Nanobody replacements against a Rhizobium BON domain-containing protein

The target was a BON domain-containing protein from Rhizobium, possibly a single domain of it: MVFKERTFFGTDPGDVAADQPADLEARVADTLAAMRDIEASDVSVVSRGNTIVLSGFIGSPDEADRAVEAAKSVEGVNEVVNQLTIPEMRN

Starting nanobody (both chains numbered sequentially as shown): DVQLVESGGGLVQPGGSLRLSCAYSGSISSFVFQDWYRQAPGKERELVAGILNNGTNSADSTNYADSVKGRFTISRDSAKNTVYLQMNSLKPEDTAVYYCNAEDFDGGEEYDYWGQGTQVTVSS

Modelled complex:
Amino acid sequence: MVFKERTFFGTDPGDVAADQPADLEARVADTLAAMRDIEASDVSVVSRGNTIVLSGFIGSPDEADRAVEAAKSVEGVNEVVNQLTIPEMRN
Amino acid sequence: DVQLVESGGGLVQPGGSLRLSCAYSGSISSFVFQDWYRQAPGKERELVAGILNNGTNSADSTNYADSVKGRFTISRDSAKNTVYLQMNSLKPEDTAVYYCNAEDFDGGEEYDYWGQGTQVTVSS
Repeated sequence: MVFKERTFFGTDPGDVAADQPADLEARVADTLAAMRDIEASDVSVVSRGNTIVLSGFIGSPDEADRAVEAAKSVEGVNEVVNQLTIPEMRN
Repeated sequence: DVQLVESGGGLVQPGGSLRLSCAYSGSISSFVFQDWYRQAPGKERELVAGILNNGTNSADSTNYADSVKGRFTISRDSAKNTVYLQMNSLKPEDTAVYYCNAEDFDGGEEYDYWGQGTQVTVSS
């Protein structure tokens, strides 16, 4: 178990009244949950400043691409790191 | 079973330099965040420098605490599985145990890995 404290990768806290990291994380999660072309219930969204890490499970590479693009579209997101796992089996 | 091992700490006079190394087992491309923290006696652990692995051959994103900007440089050598902290113009207030930290994400879980720390002492 880990606790997230301060992070460097995000909005400059000294001069910007931008969205706080928790608000950004929630807005990205809400955006993904509202999408009809992906199943986001097993997707984890973590913010570090203005960087979003998507992890967990998603159904296909196409869904992962759409999730990443959607996360990038949220205001305040500078970078998206794709750590999503596709659990489909070929063997 | 990720292991992080810091080295390079020691005793140095004000104005001096040290380079800390954090050697890790596993591919550097599997970690998302690699950071240096420090903890001085009687103080809370604080973030000193961080590097973001964005998964490409683009330059990694780096950031620094205000107290070390211009004096410290974080860098990564993926061929050696090592992250460095070059510390120049050292001051007595830089005296602390320095810890490397790496974060990974696997299957929706966040994994935090810490080294045991290396002592840096800047004698006034």

All structures and binding effects here were computed rather than measured, and may be mistaken.

Step 1 made F105M+G107S in the binder's CDR3. F105 had rested on target V46, V53 and Q83, while G107 had grazed target G56 and F57. On this prediction, the pair made binding weaker, and the starting design remained the template, the running best on which each step was built. The variant could not be placed reliably. Losing the aromatic ring over two valines may have mattered, but the replacements were not separated.

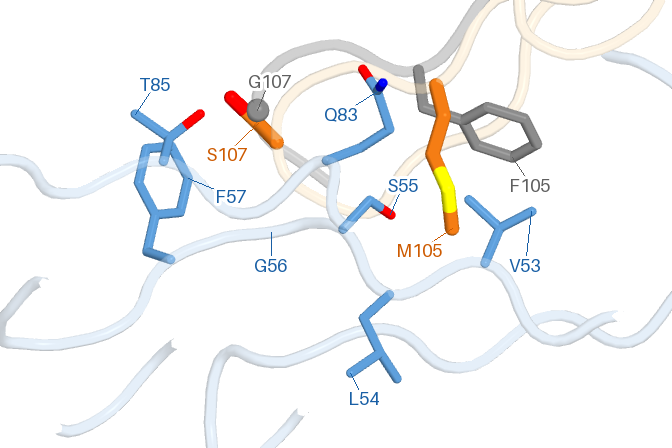
F105M+G107S laid onto the template's pose, with old side chains gray, new ones orange, and target residues including V53, G56, F57 and Q83 blue. Dashes in these pictures mark polar contacts in a single prediction; the text follows the consensus of the predictions, so the two can differ.

Step 2 made N57K+D104A. Binder N57, in CDR2, had no consistent target partner, and D104, in CDR3, had only brushed target Q83. In summary, the prediction was an improvement, and this became the template. Neither new residue held a contact, but the binder shifted, and its F33 and L52 left target F9. The contacts did not explain the gain.

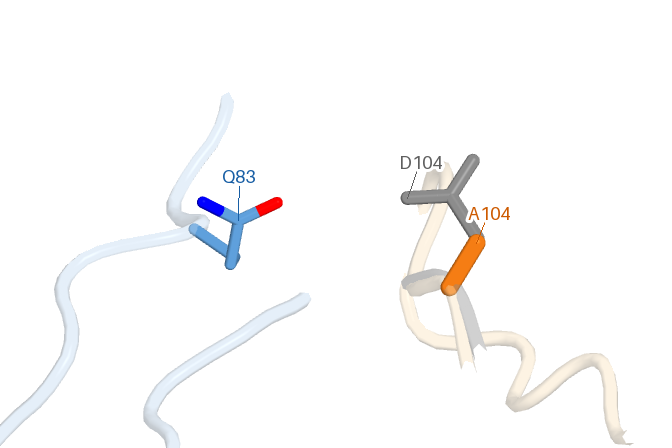
D104A beside target Q83.

Step 3 made F105L, replacing the ring that now lay against target V46, V53, S55 and Q83. With this applied to the binder, predicted binding went down sharply. No dependable pose emerged. Leucine is also hydrophobic, so the patch probably needed the broad, flat face of phenylalanine.

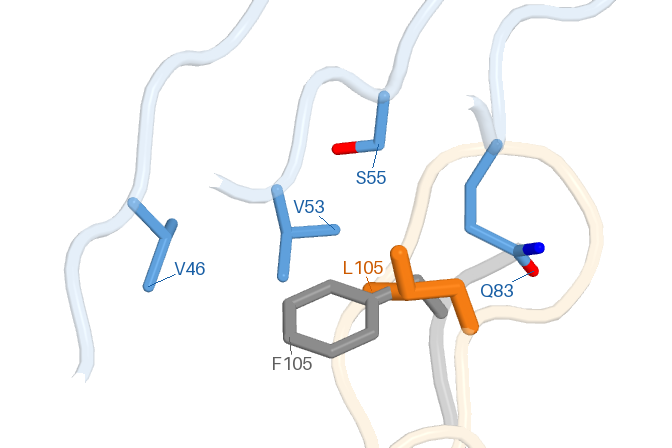
F105L laid onto the template's pose, with target V46, V53, S55 and Q83.

Step 4 made G107K, at a glycine that had skimmed target G56, F57 and T85. Modelled affinity afterwards was reduced. The variant found no settled position. There may have been little room for a side chain, or CDR3 may have needed glycine's backbone freedom.

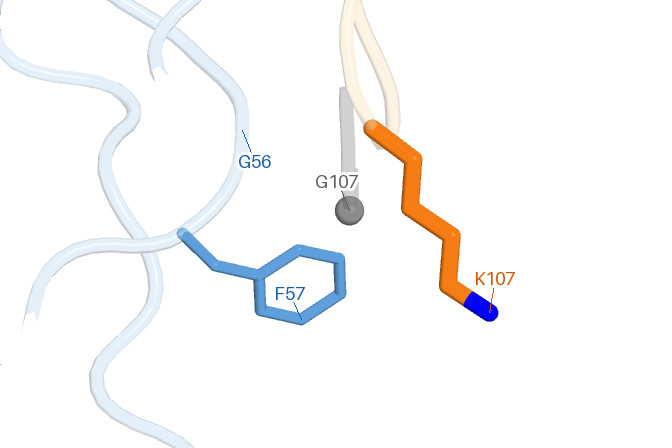
G107K near target G56 and F57.

Step 5 made D112N at the end of CDR3, where the aspartate had leaned on target V2. Grafting it onto the template left the predicted grip about the same, and it was not kept. The pose moved and N112 had no lasting contact, suggesting that neither the charge nor the old contact contributed much.

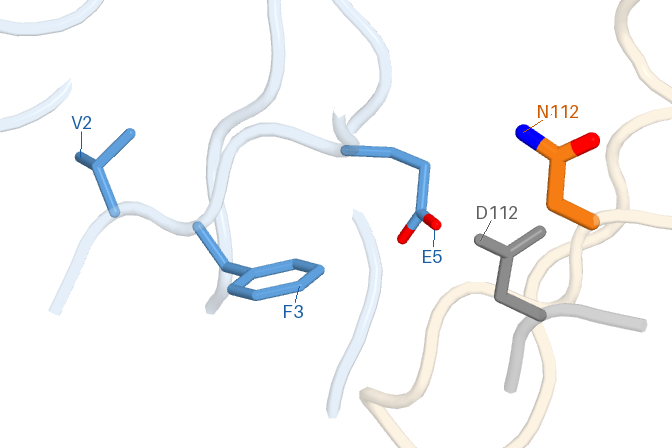
D112N with target V2, F3 and E5.

Step 6 made L52P in CDR2, where leucine had sat against target T51, E79 and V81. By the calculation, this made binding much weaker. No reliable complex was obtained. Proline has less reach and lacks a backbone NH, so it probably both removed packing and distorted the strand entering the loop.

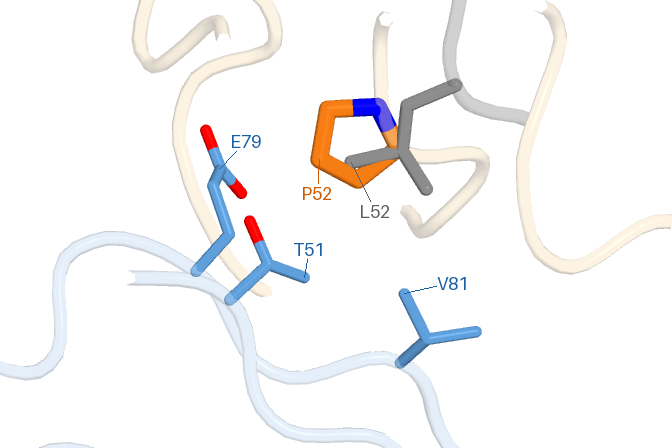
L52P with target T51, E79 and V81.

Step 7 made V32K in CDR1, where valine had nestled against target V81 and Q83. The computed result was a large setback. The binder's placement became uncertain, plausibly because a long, charged side chain did not suit a compact, largely nonpolar contact.

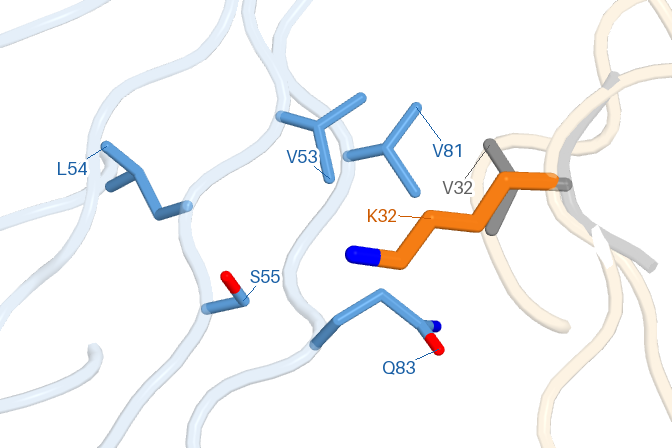
V32K laid onto the template's pose, near target V53, V81 and Q83.

Step 8 made F33P, also in CDR1, where the ring had covered target R48, T51 and V53. Once it was applied, expected binding fell steeply. There was no clear pose. Proline likely could not span that surface, and may also have bent the loop.

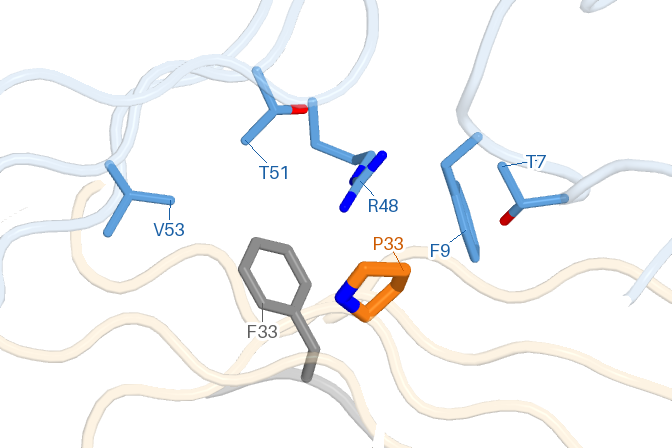
F33P with target F9, R48, T51 and V53.

Step 9 made G107L+E110M in CDR3. G107 had lightly touched target G56, F57 and T85, and E110 had just reached target V46 and R48. Predicted affinity after the pair was greatly reduced. The model gave no trustworthy arrangement. The result fitted the preference for glycine suggested by G107K, although E110M could have contributed.

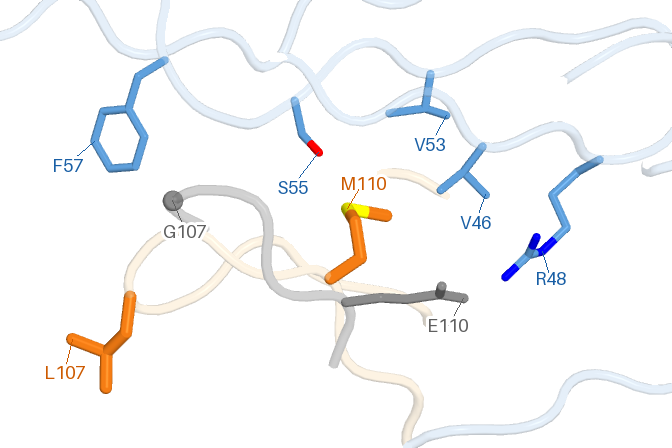
G107L+E110M laid onto the template's pose, near target V46, R48 and F57.

Step 10 made F33T+N53P. Binder F33 had lain across target R48, T51 and V53, and N53, in CDR2, had grazed target V81. Adding these to the template greatly loosened its modelled grip. The variant could not be positioned with confidence. Loss of the ring, as in F33P, was one likely cause, and a proline straining CDR2 was another.

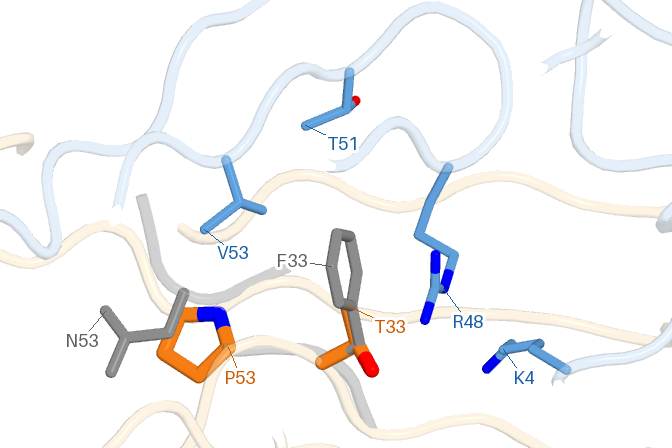
F33T+N53P laid onto the template's pose, near target R48, T51 and V53.

Step 11 made N53H, at the binder asparagine that had brushed target V81. On this prediction, it made binding stronger, and it was carried forward. H53 still made only glancing contact there. Elsewhere, binder Y37 gained a hydrogen bond to target R6, binder N54 gained one to the backbone of target V80, and binder L52 returned to target F9. Binder F33, S61 and F105 lost their contacts with target T51, E79 and S55, respectively. The histidine thus seemed to act indirectly, perhaps by reseating CDR2.

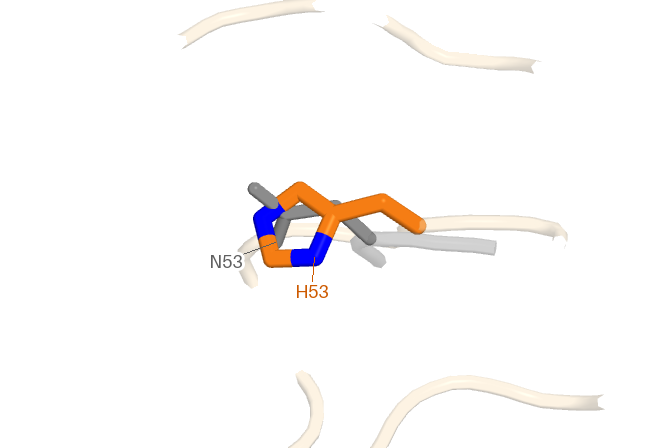
Close-up of N53H, with no target residue near enough to draw.

Step 12 made N54T+F105V. Binder N54 had hydrogen-bonded to target E79 and the V80 backbone while resting on V81, and binder F105 had covered target V46, V53 and Q83. Overall, the prediction was a major setback. No convincing pose remained. Valine probably fell short of the ring as leucine had, and threonine may have missed the asparagine's hydrogen bonds, but their shares were unknown.

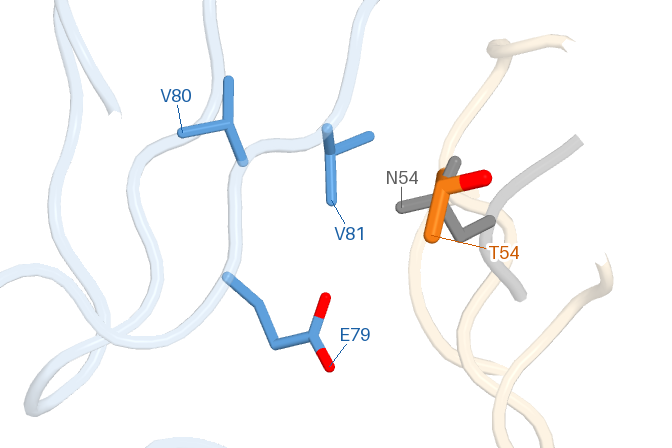
N54T with target E79, V80 and V81.

Step 13 made G55P+D112N. Binder G55, in CDR2, had no regular contact, while D112 by now formed a salt bridge with target R6. With both applied, computed binding went up, giving a new template. P55 lightly touched target V81 and Q83, and N112 held no partner. The pose shifted, binder L52 left target F9, and binder N63 lost a hydrogen bond to the backbone of target F8. Proline may have stiffened CDR2 usefully, since D112N alone had been neutral, though on an earlier template.

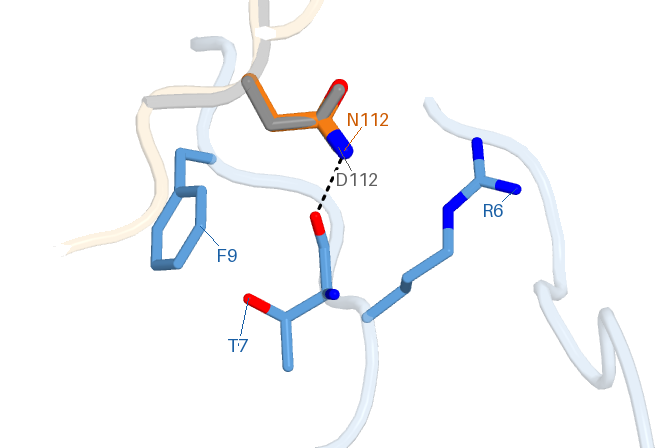
D112N with the old binder laid onto the new pose, near target R6, T7 and F9.

Step 14 made V32A+E103D. Binder V32 had pressed against target V81 and Q83, and E103, in CDR3, had only just met target R48. Expected affinity afterwards was much reduced. The complex had no well-defined pose. Both side chains were shortened, so either may have lost its reach to the target.

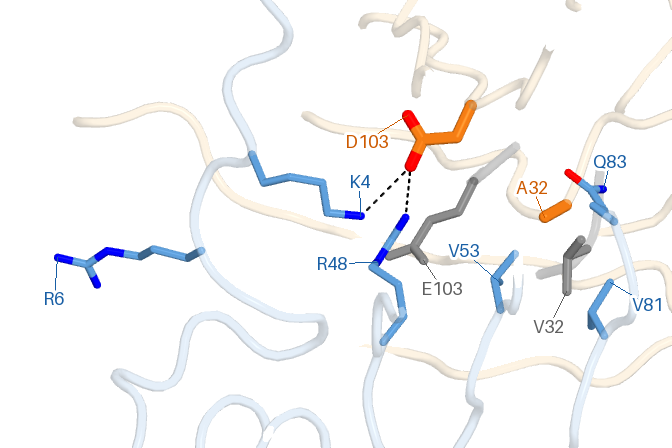
V32A+E103D with target R6, R48, V81 and Q83.

Step 15 made E103Q+N112D. Binder E103 had grazed target R48, and N112 had no stable contact. Grafting the pair onto the template improved its predicted grip, and both were kept. In a shifted pose, Q103 hydrogen-bonded to target R6 and R48, D112 brushed target R6, and binder F33 and L52 both regained target F9. The amide seemed the likelier contributor, perhaps fitting between the arginines better than an acid despite their positive charge, but it was not tested alone.

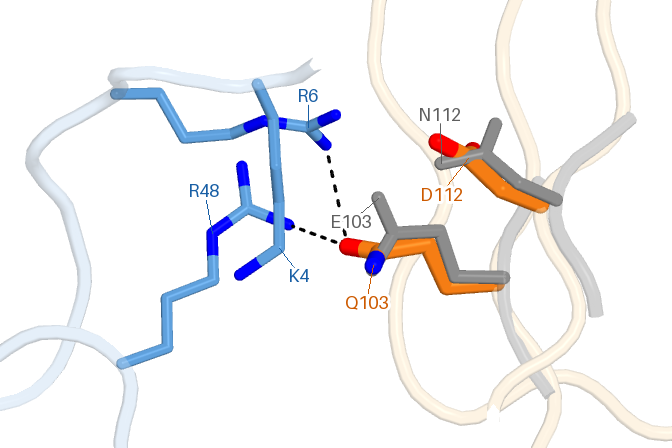
E103Q+N112D with the old binder laid onto the new pose, near target K4, R6 and R48.

Step 16 made Q103E+A104D. Binder Q103 had hydrogen-bonded to target R6 and R48, while A104 had no persistent contact. According to the model, this made binding far weaker, and the template stood. E103 only skimmed target R48, and D104 found no partner. The lost hydrogen bonds, or the cost of stripping water from poorly paired acids, could have accounted for the drop.

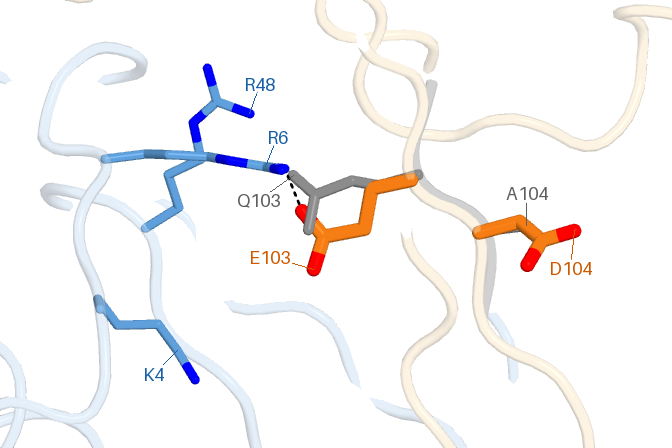
Q103E+A104D with target K4, R6 and R48.

The best design came from step 15 and carried N53H+G55P+N57K+E103Q+D104A. It had a confidently modelled interface and was predicted to bind far better than the starting nanobody.

Final sequence: DVQLVESGGGLVQPGGSLRLSCAYSGSISSFVFQDWYRQAPGKERELVAGILHNPTKSADSTNYADSVKGRFTISRDSAKNTVYLQMNSLKPEDTAVYYCNAQAFDGGEEYDYWGQGTQVTVSS

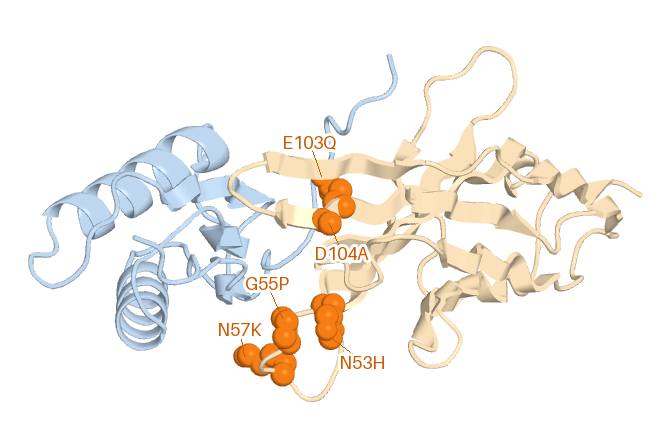
The final complex, with the target pale blue, the binder pale orange and the side chains that differ from the start as orange spheres.

The predictions favored a binder that covered the target's strands with well-fitted nonpolar side chains: F105 over target V46, V53 and Q83, F33 over target R48, V53 and loop residue F9, V32 against target V81 and Q83, and L52 against target T51 and F9. Binder framework residues L47 and N63 met target F8. Polar partners surrounded this core. Binder D35 formed salt bridges and Q103 hydrogen bonds with target R6 and R48, binder Y37 and N101 also bonded to target R6, and binder N54 held target E79 and the V80 backbone.

The predictions also favored histidine at binder position 53 and glycine at 107, with less direct support for proline at 55, while 112 accepted aspartate or asparagine. They argued against trading either phenylalanine for a nonaromatic residue, placing lysine at 32 or proline at 33 or 52, and pairing acids at 103 and 104.